# Minibinder variants against muconolactone Delta-isomerase

The target was muconolactone Delta-isomerase from Actinomycetota.

Target sequence: MPEFLVHIEIVWPPGRDDEQEREEIFAAELLQGQRLAGAGHLRRLWRIPGRWANWSLYDVPDATVLHEALTSLPLHPWMDIQVHPLAEHPNDPRALGIDPPAPAKETS

Starting binder: NNEEGDGEEGRSRRARDDYLIENADDILQIIETLIQQSDDDEVLRRLKVVLKVFQRVMKEHPKEFTKDFKKMLKKLKKMYKKKKEARAQ

All structures and binding effects described here were computed, not measured.

## Candidate 1: N2L/L34F

The predicted effect of N2L/L34F was strongly negative, and the starting design remained the current lead. Binder L34 had rested against target L30 and Q34, while N2 had no stable contact. The candidate could not be placed reliably on the target. A phenyl ring may have crowded position 34, though the mutations were not separated.

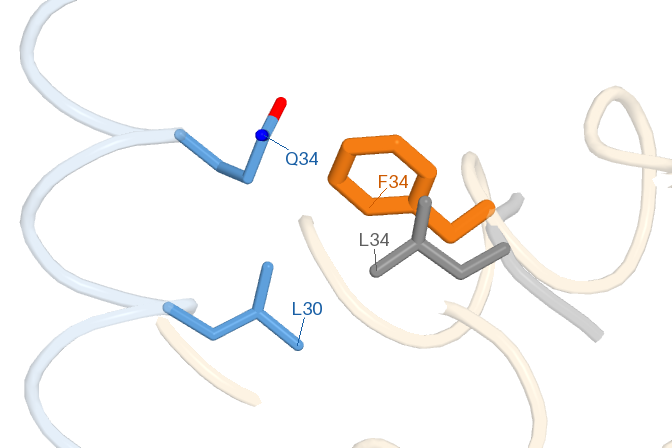
Binder L34F beside target L30 and Q34, with the old side chain gray, the new one orange and target residues blue. Only one of the repeated predictions is pictured each time, with dashes for its possible hydrogen bonds; a bond that most other predictions lack is treated as absent in the text.

## Candidate 2: V50A

V50A was expected to give a much stronger binder and became the current lead. In the binder's second helix, valine had packed against target A27 and L31, which alanine only grazed. Removing the branched side chain probably let the helices settle together more comfortably.

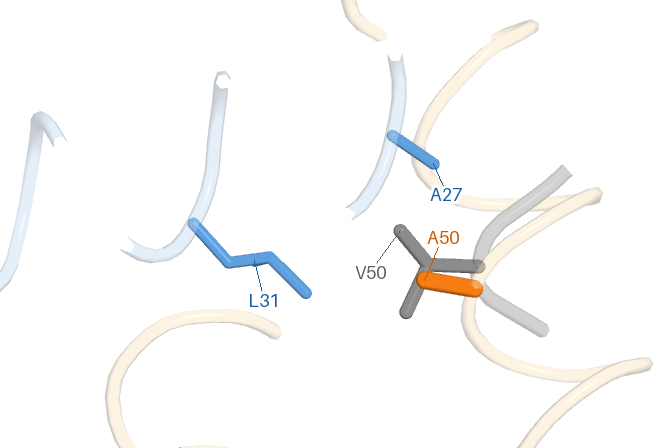
Binder V50A with target A27 and L31.

## Candidate 3: V53K

V53K was predicted to be severely damaging and was dropped. Lysine kept valine's packing against target E24 and added a salt bridge to it, so the contacts did not explain the loss. One possibility was that a long side chain fitted poorly here, even with a complementary charge.

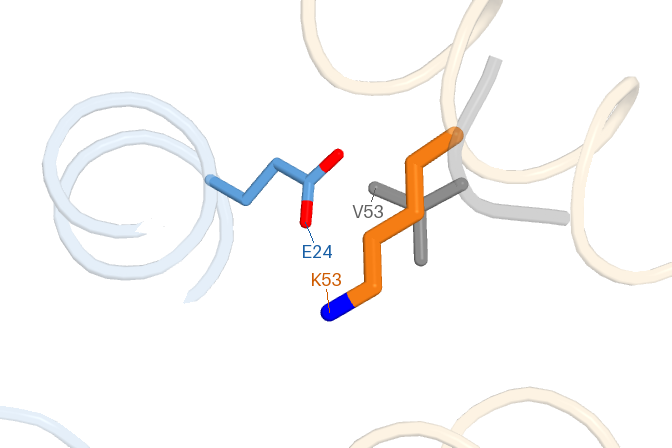
Binder V53K with target E24.

## Candidate 4: E9S/I30A/L34F

E9S/I30A/L34F was expected to be a far weaker binder and was not kept. In the current lead, I30 lay against target Q34 and R35, L34 met target L30, and E9 sat near the like charges of target D18 and E21. No dependable pose emerged for the candidate. L34F was again a suspect, although losing the isoleucine's packing could also have mattered.

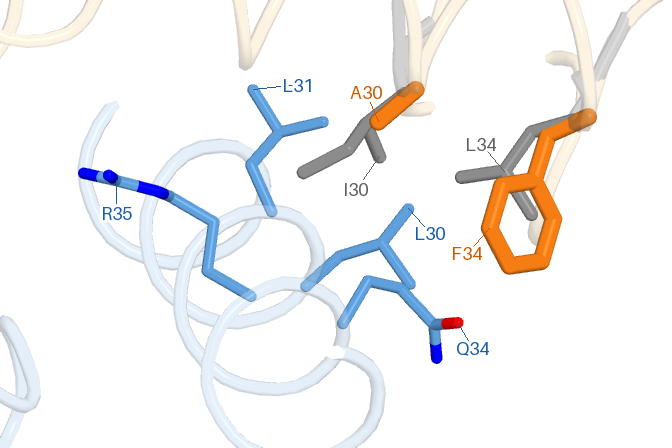
Binder I30A and L34F, laid onto the earlier design's pose, with target L30, L31, Q34 and R35.

## Candidate 5: E9K/L20Y

E9K/L20Y was predicted to be advantageous and joined V50A in the current lead. K9 made no stable contact, but the mutation removed a negative charge near target D18 and E21. Y20 reached target L31, whereas leucine had lacked a steady partner.

Elsewhere, binder R16 gained a salt bridge to target E24, and binder Y19 left target R35 to contact L31 and the backbone of Q32. Reduced repulsion and added hydrophobic packing were both plausible contributors.

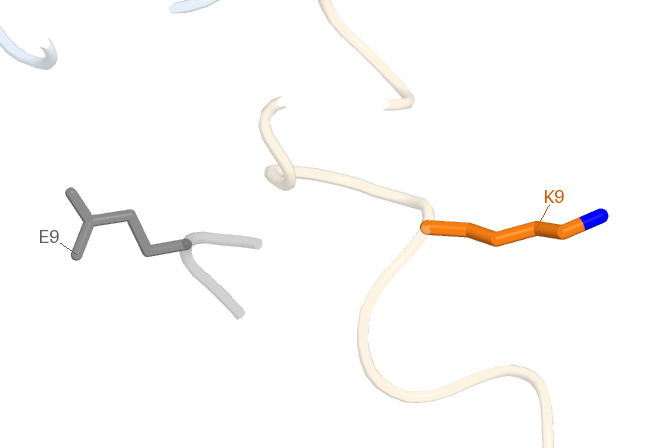
Binder E9K, with the old binder laid onto the new pose.

## Candidate 6: R16M/Y20F

The predicted effect of R16M/Y20F was neutral, leaving the current lead in place. Binder R16 had formed salt bridges with target E21 and E24 and packed against I25; methionine instead lay against target E24, I25 and A28. Packing may have compensated for the lost charge pairing. F20 still met target L31, so that contact did not require tyrosine's hydroxyl.

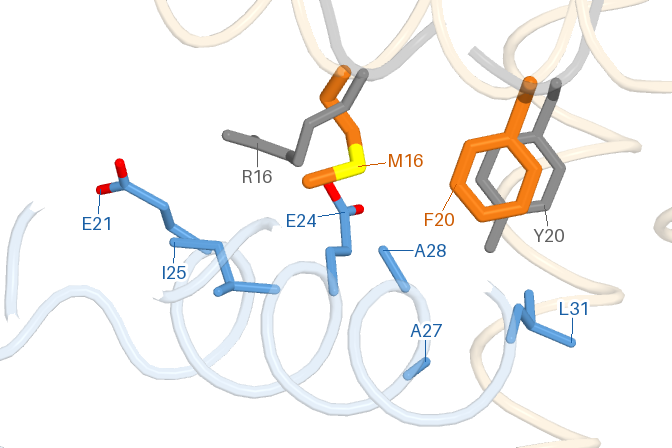
Binder R16M and Y20F with target E21, E24, I25, A27, A28 and L31.

## Candidate 7: Y19L/F69Q/K84M

Y19L/F69Q/K84M was expected to be a stronger binder, and all three mutations were carried forward. Y19 had packed against target L31 and Q32 and hydrogen-bonded to Q32. The smaller leucine sat against target A28 and Q32. Binder R16 also reached A28, while binder R45 lost its salt bridge to target E23.

A closer fit around A28 may have outweighed the lost polar contacts. Positions 69 and 84, in the third helix, had no steady target contact before or after, but indirect effects could not be excluded.

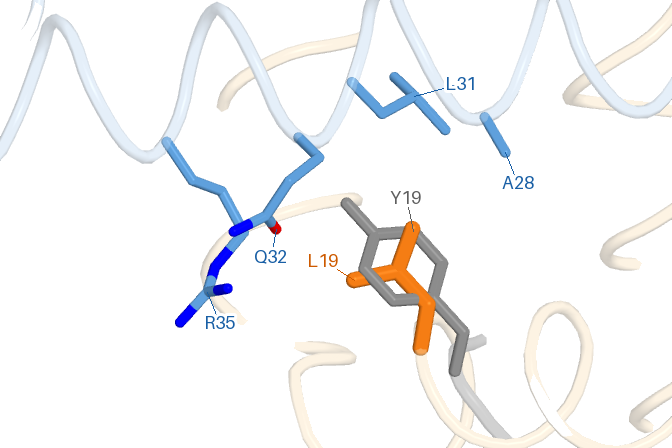
Binder Y19L with target A28, L31, Q32 and R35.

## Candidate 8: K9A/I27F/R46H

K9A/I27F/R46H was predicted to be tolerated, without displacing the current lead. Alanine gave up most of K9's contact with target E21. F27 extended beyond isoleucine's partner, target L31, to Q32 and R35. H46 retained target F26 and L30, added A27 and removed a like charge near target R47. Binder L19, however, moved from target A28 and Q32 to P74, so gains and losses may have cancelled.

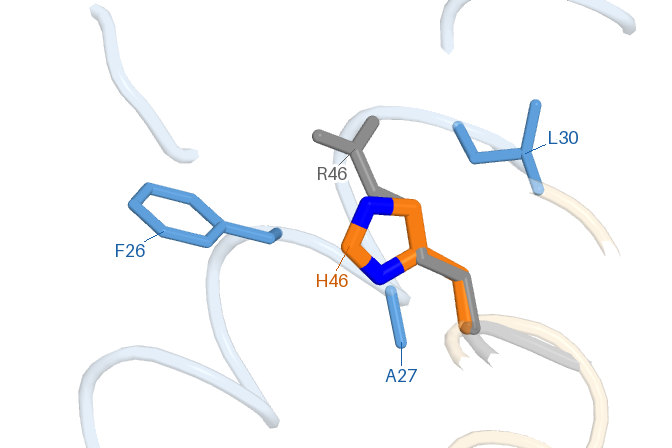
Binder R46H with target F26, A27 and L30.

## Candidate 9: D26E/V43I/K67E

Predicted binding was essentially unchanged by D26E/V43I/K67E, which was set aside. E26 preserved aspartate's packing and salt bridge with target R35. I43 rested on target L30, which valine had only brushed, and position 67 stayed without a stable partner. The extra hydrophobic contact brought no evident benefit in this combination.

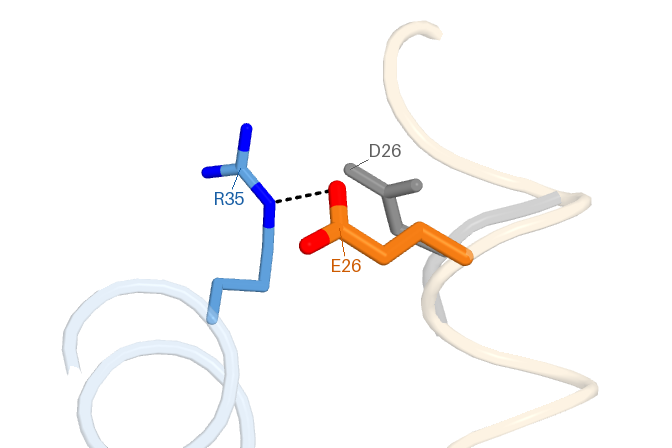
Binder D26E with target R35.

## Candidate 10: R46L

R46L had a neutral predicted effect, and the current lead stood. Leucine kept arginine's contacts with target F26 and L30, added A27 and removed the positive charge near target R47. Binder R45 also regained its salt bridge to target E23. These favorable-looking changes did not register, suggesting that arginine's aliphatic stem already served this patch adequately.

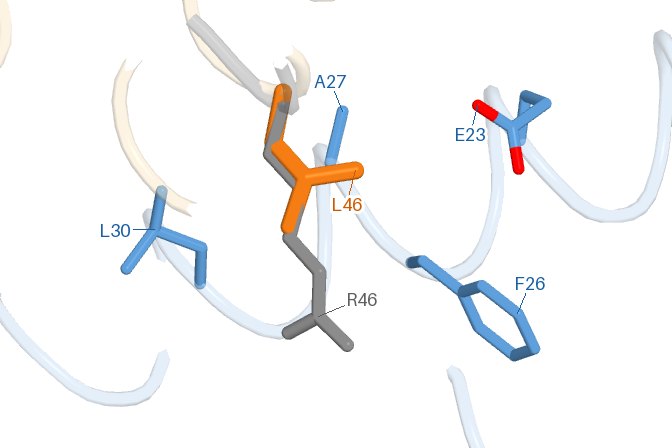
Binder R46L with target E23, F26, A27 and L30.

## Candidate 11: D26E

Alone, D26E was predicted to be tolerated but offered no gain and was not adopted. Both acids packed against target R35 and formed a salt bridge with it. The flexible arginine could presumably accommodate either length.

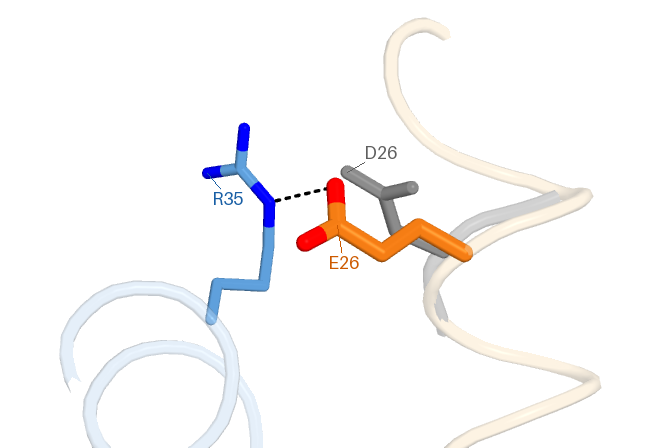
The single binder mutation D26E beside target R35.

## Candidate 12: I27W/V49Y/V53H

The predicted effect of I27W/V49Y/V53H was negative, so it was discarded. W27 added target A28, Q32 and R35 to the L31 contact and hydrogen-bonded to Q32. Y49 kept target E23 but exchanged E24 and A27 for Q20, and H53 scarcely reached E24, valine's former partner. Binder R16 and L19 both lost target A28. Together, the larger rings may have held the helices away from the target.

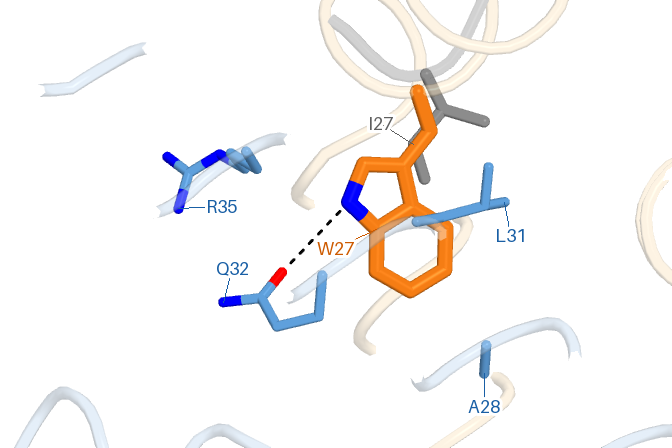
Binder I27W with target A28, L31, Q32 and R35.

## Candidate 13: Y20L/I27F

Y20L/I27F was expected to bind about as well as the current lead, which was retained. Position 20 lost target L31, while F27 kept that contact and added Q32 and R35. Binder R16 and L19 lost target A28. Broader packing at 27 may have offset these losses.

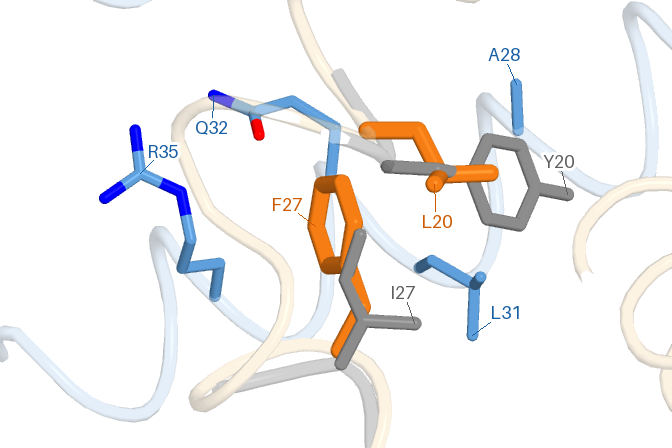
Binder Y20L and I27F with target A28, L31, Q32 and R35.

## Candidate 14: Y20F/I30L

Y20F/I30L was predicted to be damaging and went no further. Both positions kept their partners: target L31 for 20, and target Q34 and R35 for 30. However, binder D26 stopped packing against R35, and binder L19 lost target A28. Since Y20F had been tolerated alongside R16M, the altered branching at position 30 was the likelier, though unproven, cause.

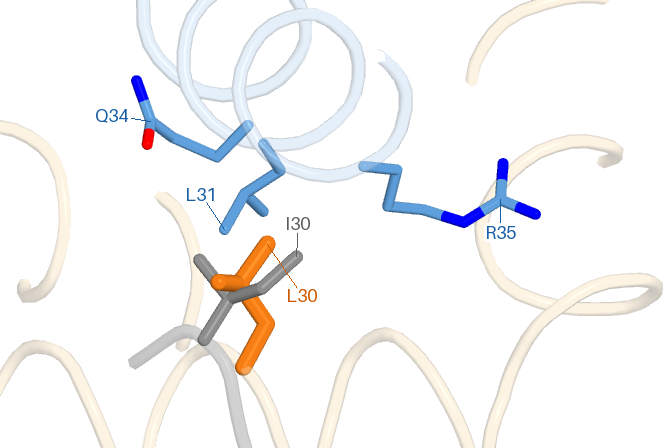
Binder I30L with target L31, Q34 and R35.

## Candidate 15: R46K/L47Y

R46K/L47Y was expected to be a weaker binder and was rejected. K46 kept target L30 but traded F26 for A27. Binder L47 had only skimmed target L30, whereas tyrosine pressed against L30 and L31, and binder L34 lost its own contact with L30. Given the earlier tolerance at 46, crowding by tyrosine seemed the more plausible explanation.

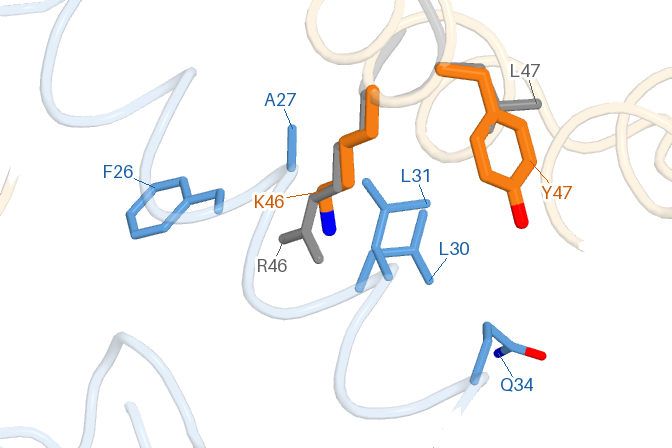
Binder R46K and L47Y with target F26, A27, L30, L31 and Q34.

## Candidate 16: N2L/K9A/V53A

N2L/K9A/V53A was predicted to make little difference, and the current lead stayed. Position 2 still had no stable contact, A9 largely lost target E21, and A53 packed against target E24 as valine had. Binder R45 and R56 gained salt bridges to target E23 and E24, respectively. Lysine thus appeared dispensable at 9, and a small residue acceptable at 53. The tolerance of N2L also pointed toward L34F as the problem in candidate 1.

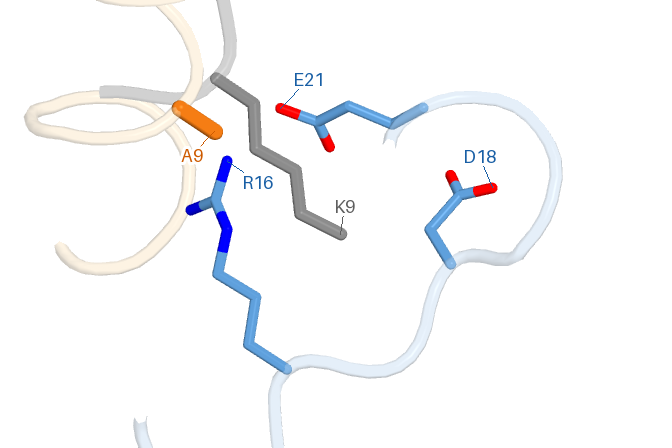
Binder K9A with target R16, D18 and E21.

## Final design: E9K/Y19L/L20Y/V50A/F69Q/K84M

Candidate 7 was the best overall. It had a confidently modelled interface and was expected to be a much stronger binder than the start.

Final sequence: NNEEGDGEKGRSRRARDDLYIENADDILQIIETLIQQSDDDEVLRRLKVALKVFQRVMKEHPKEFTKDQKKMLKKLKKMYKKKMEARAQ

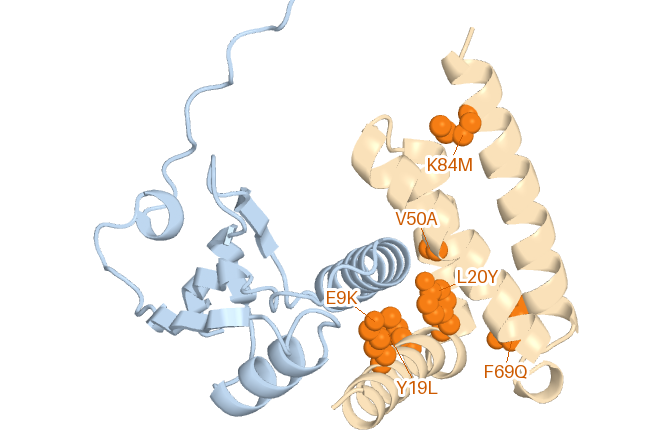
The whole final complex, with the target pale blue, the binder pale orange and side chains that differ from the start as orange spheres.

## What this target wants from a binder

The predictions favored a close fit of the binder's first two helices against the target helix spanning E21 to R35. The clearest preference was alanine over valine at binder position 50, opposite target A27 and L31. Binder L19, Y20, I27, I30, L34, V49 and V53 supplied packing, with a small side chain suiting 53 and an aromatic ring at 20 reaching target L31.

Around this patch, the favored models paired an acid at binder position 26 and a hydrogen-bonding N23 with target R35, and had no acid at 9 near target D18 and E21. Binder position 16 accepted arginine or methionine, and 46 accepted arginine, histidine or leucine.

The predictions disfavored lysine at binder position 53. Less certainly, because they came in combinations, they also disfavored phenylalanine at 34, tyrosine at 47, replacing I30, and large rings at 27, 49 and 53 together. Additional contacts alone were a poor guide to predicted binding.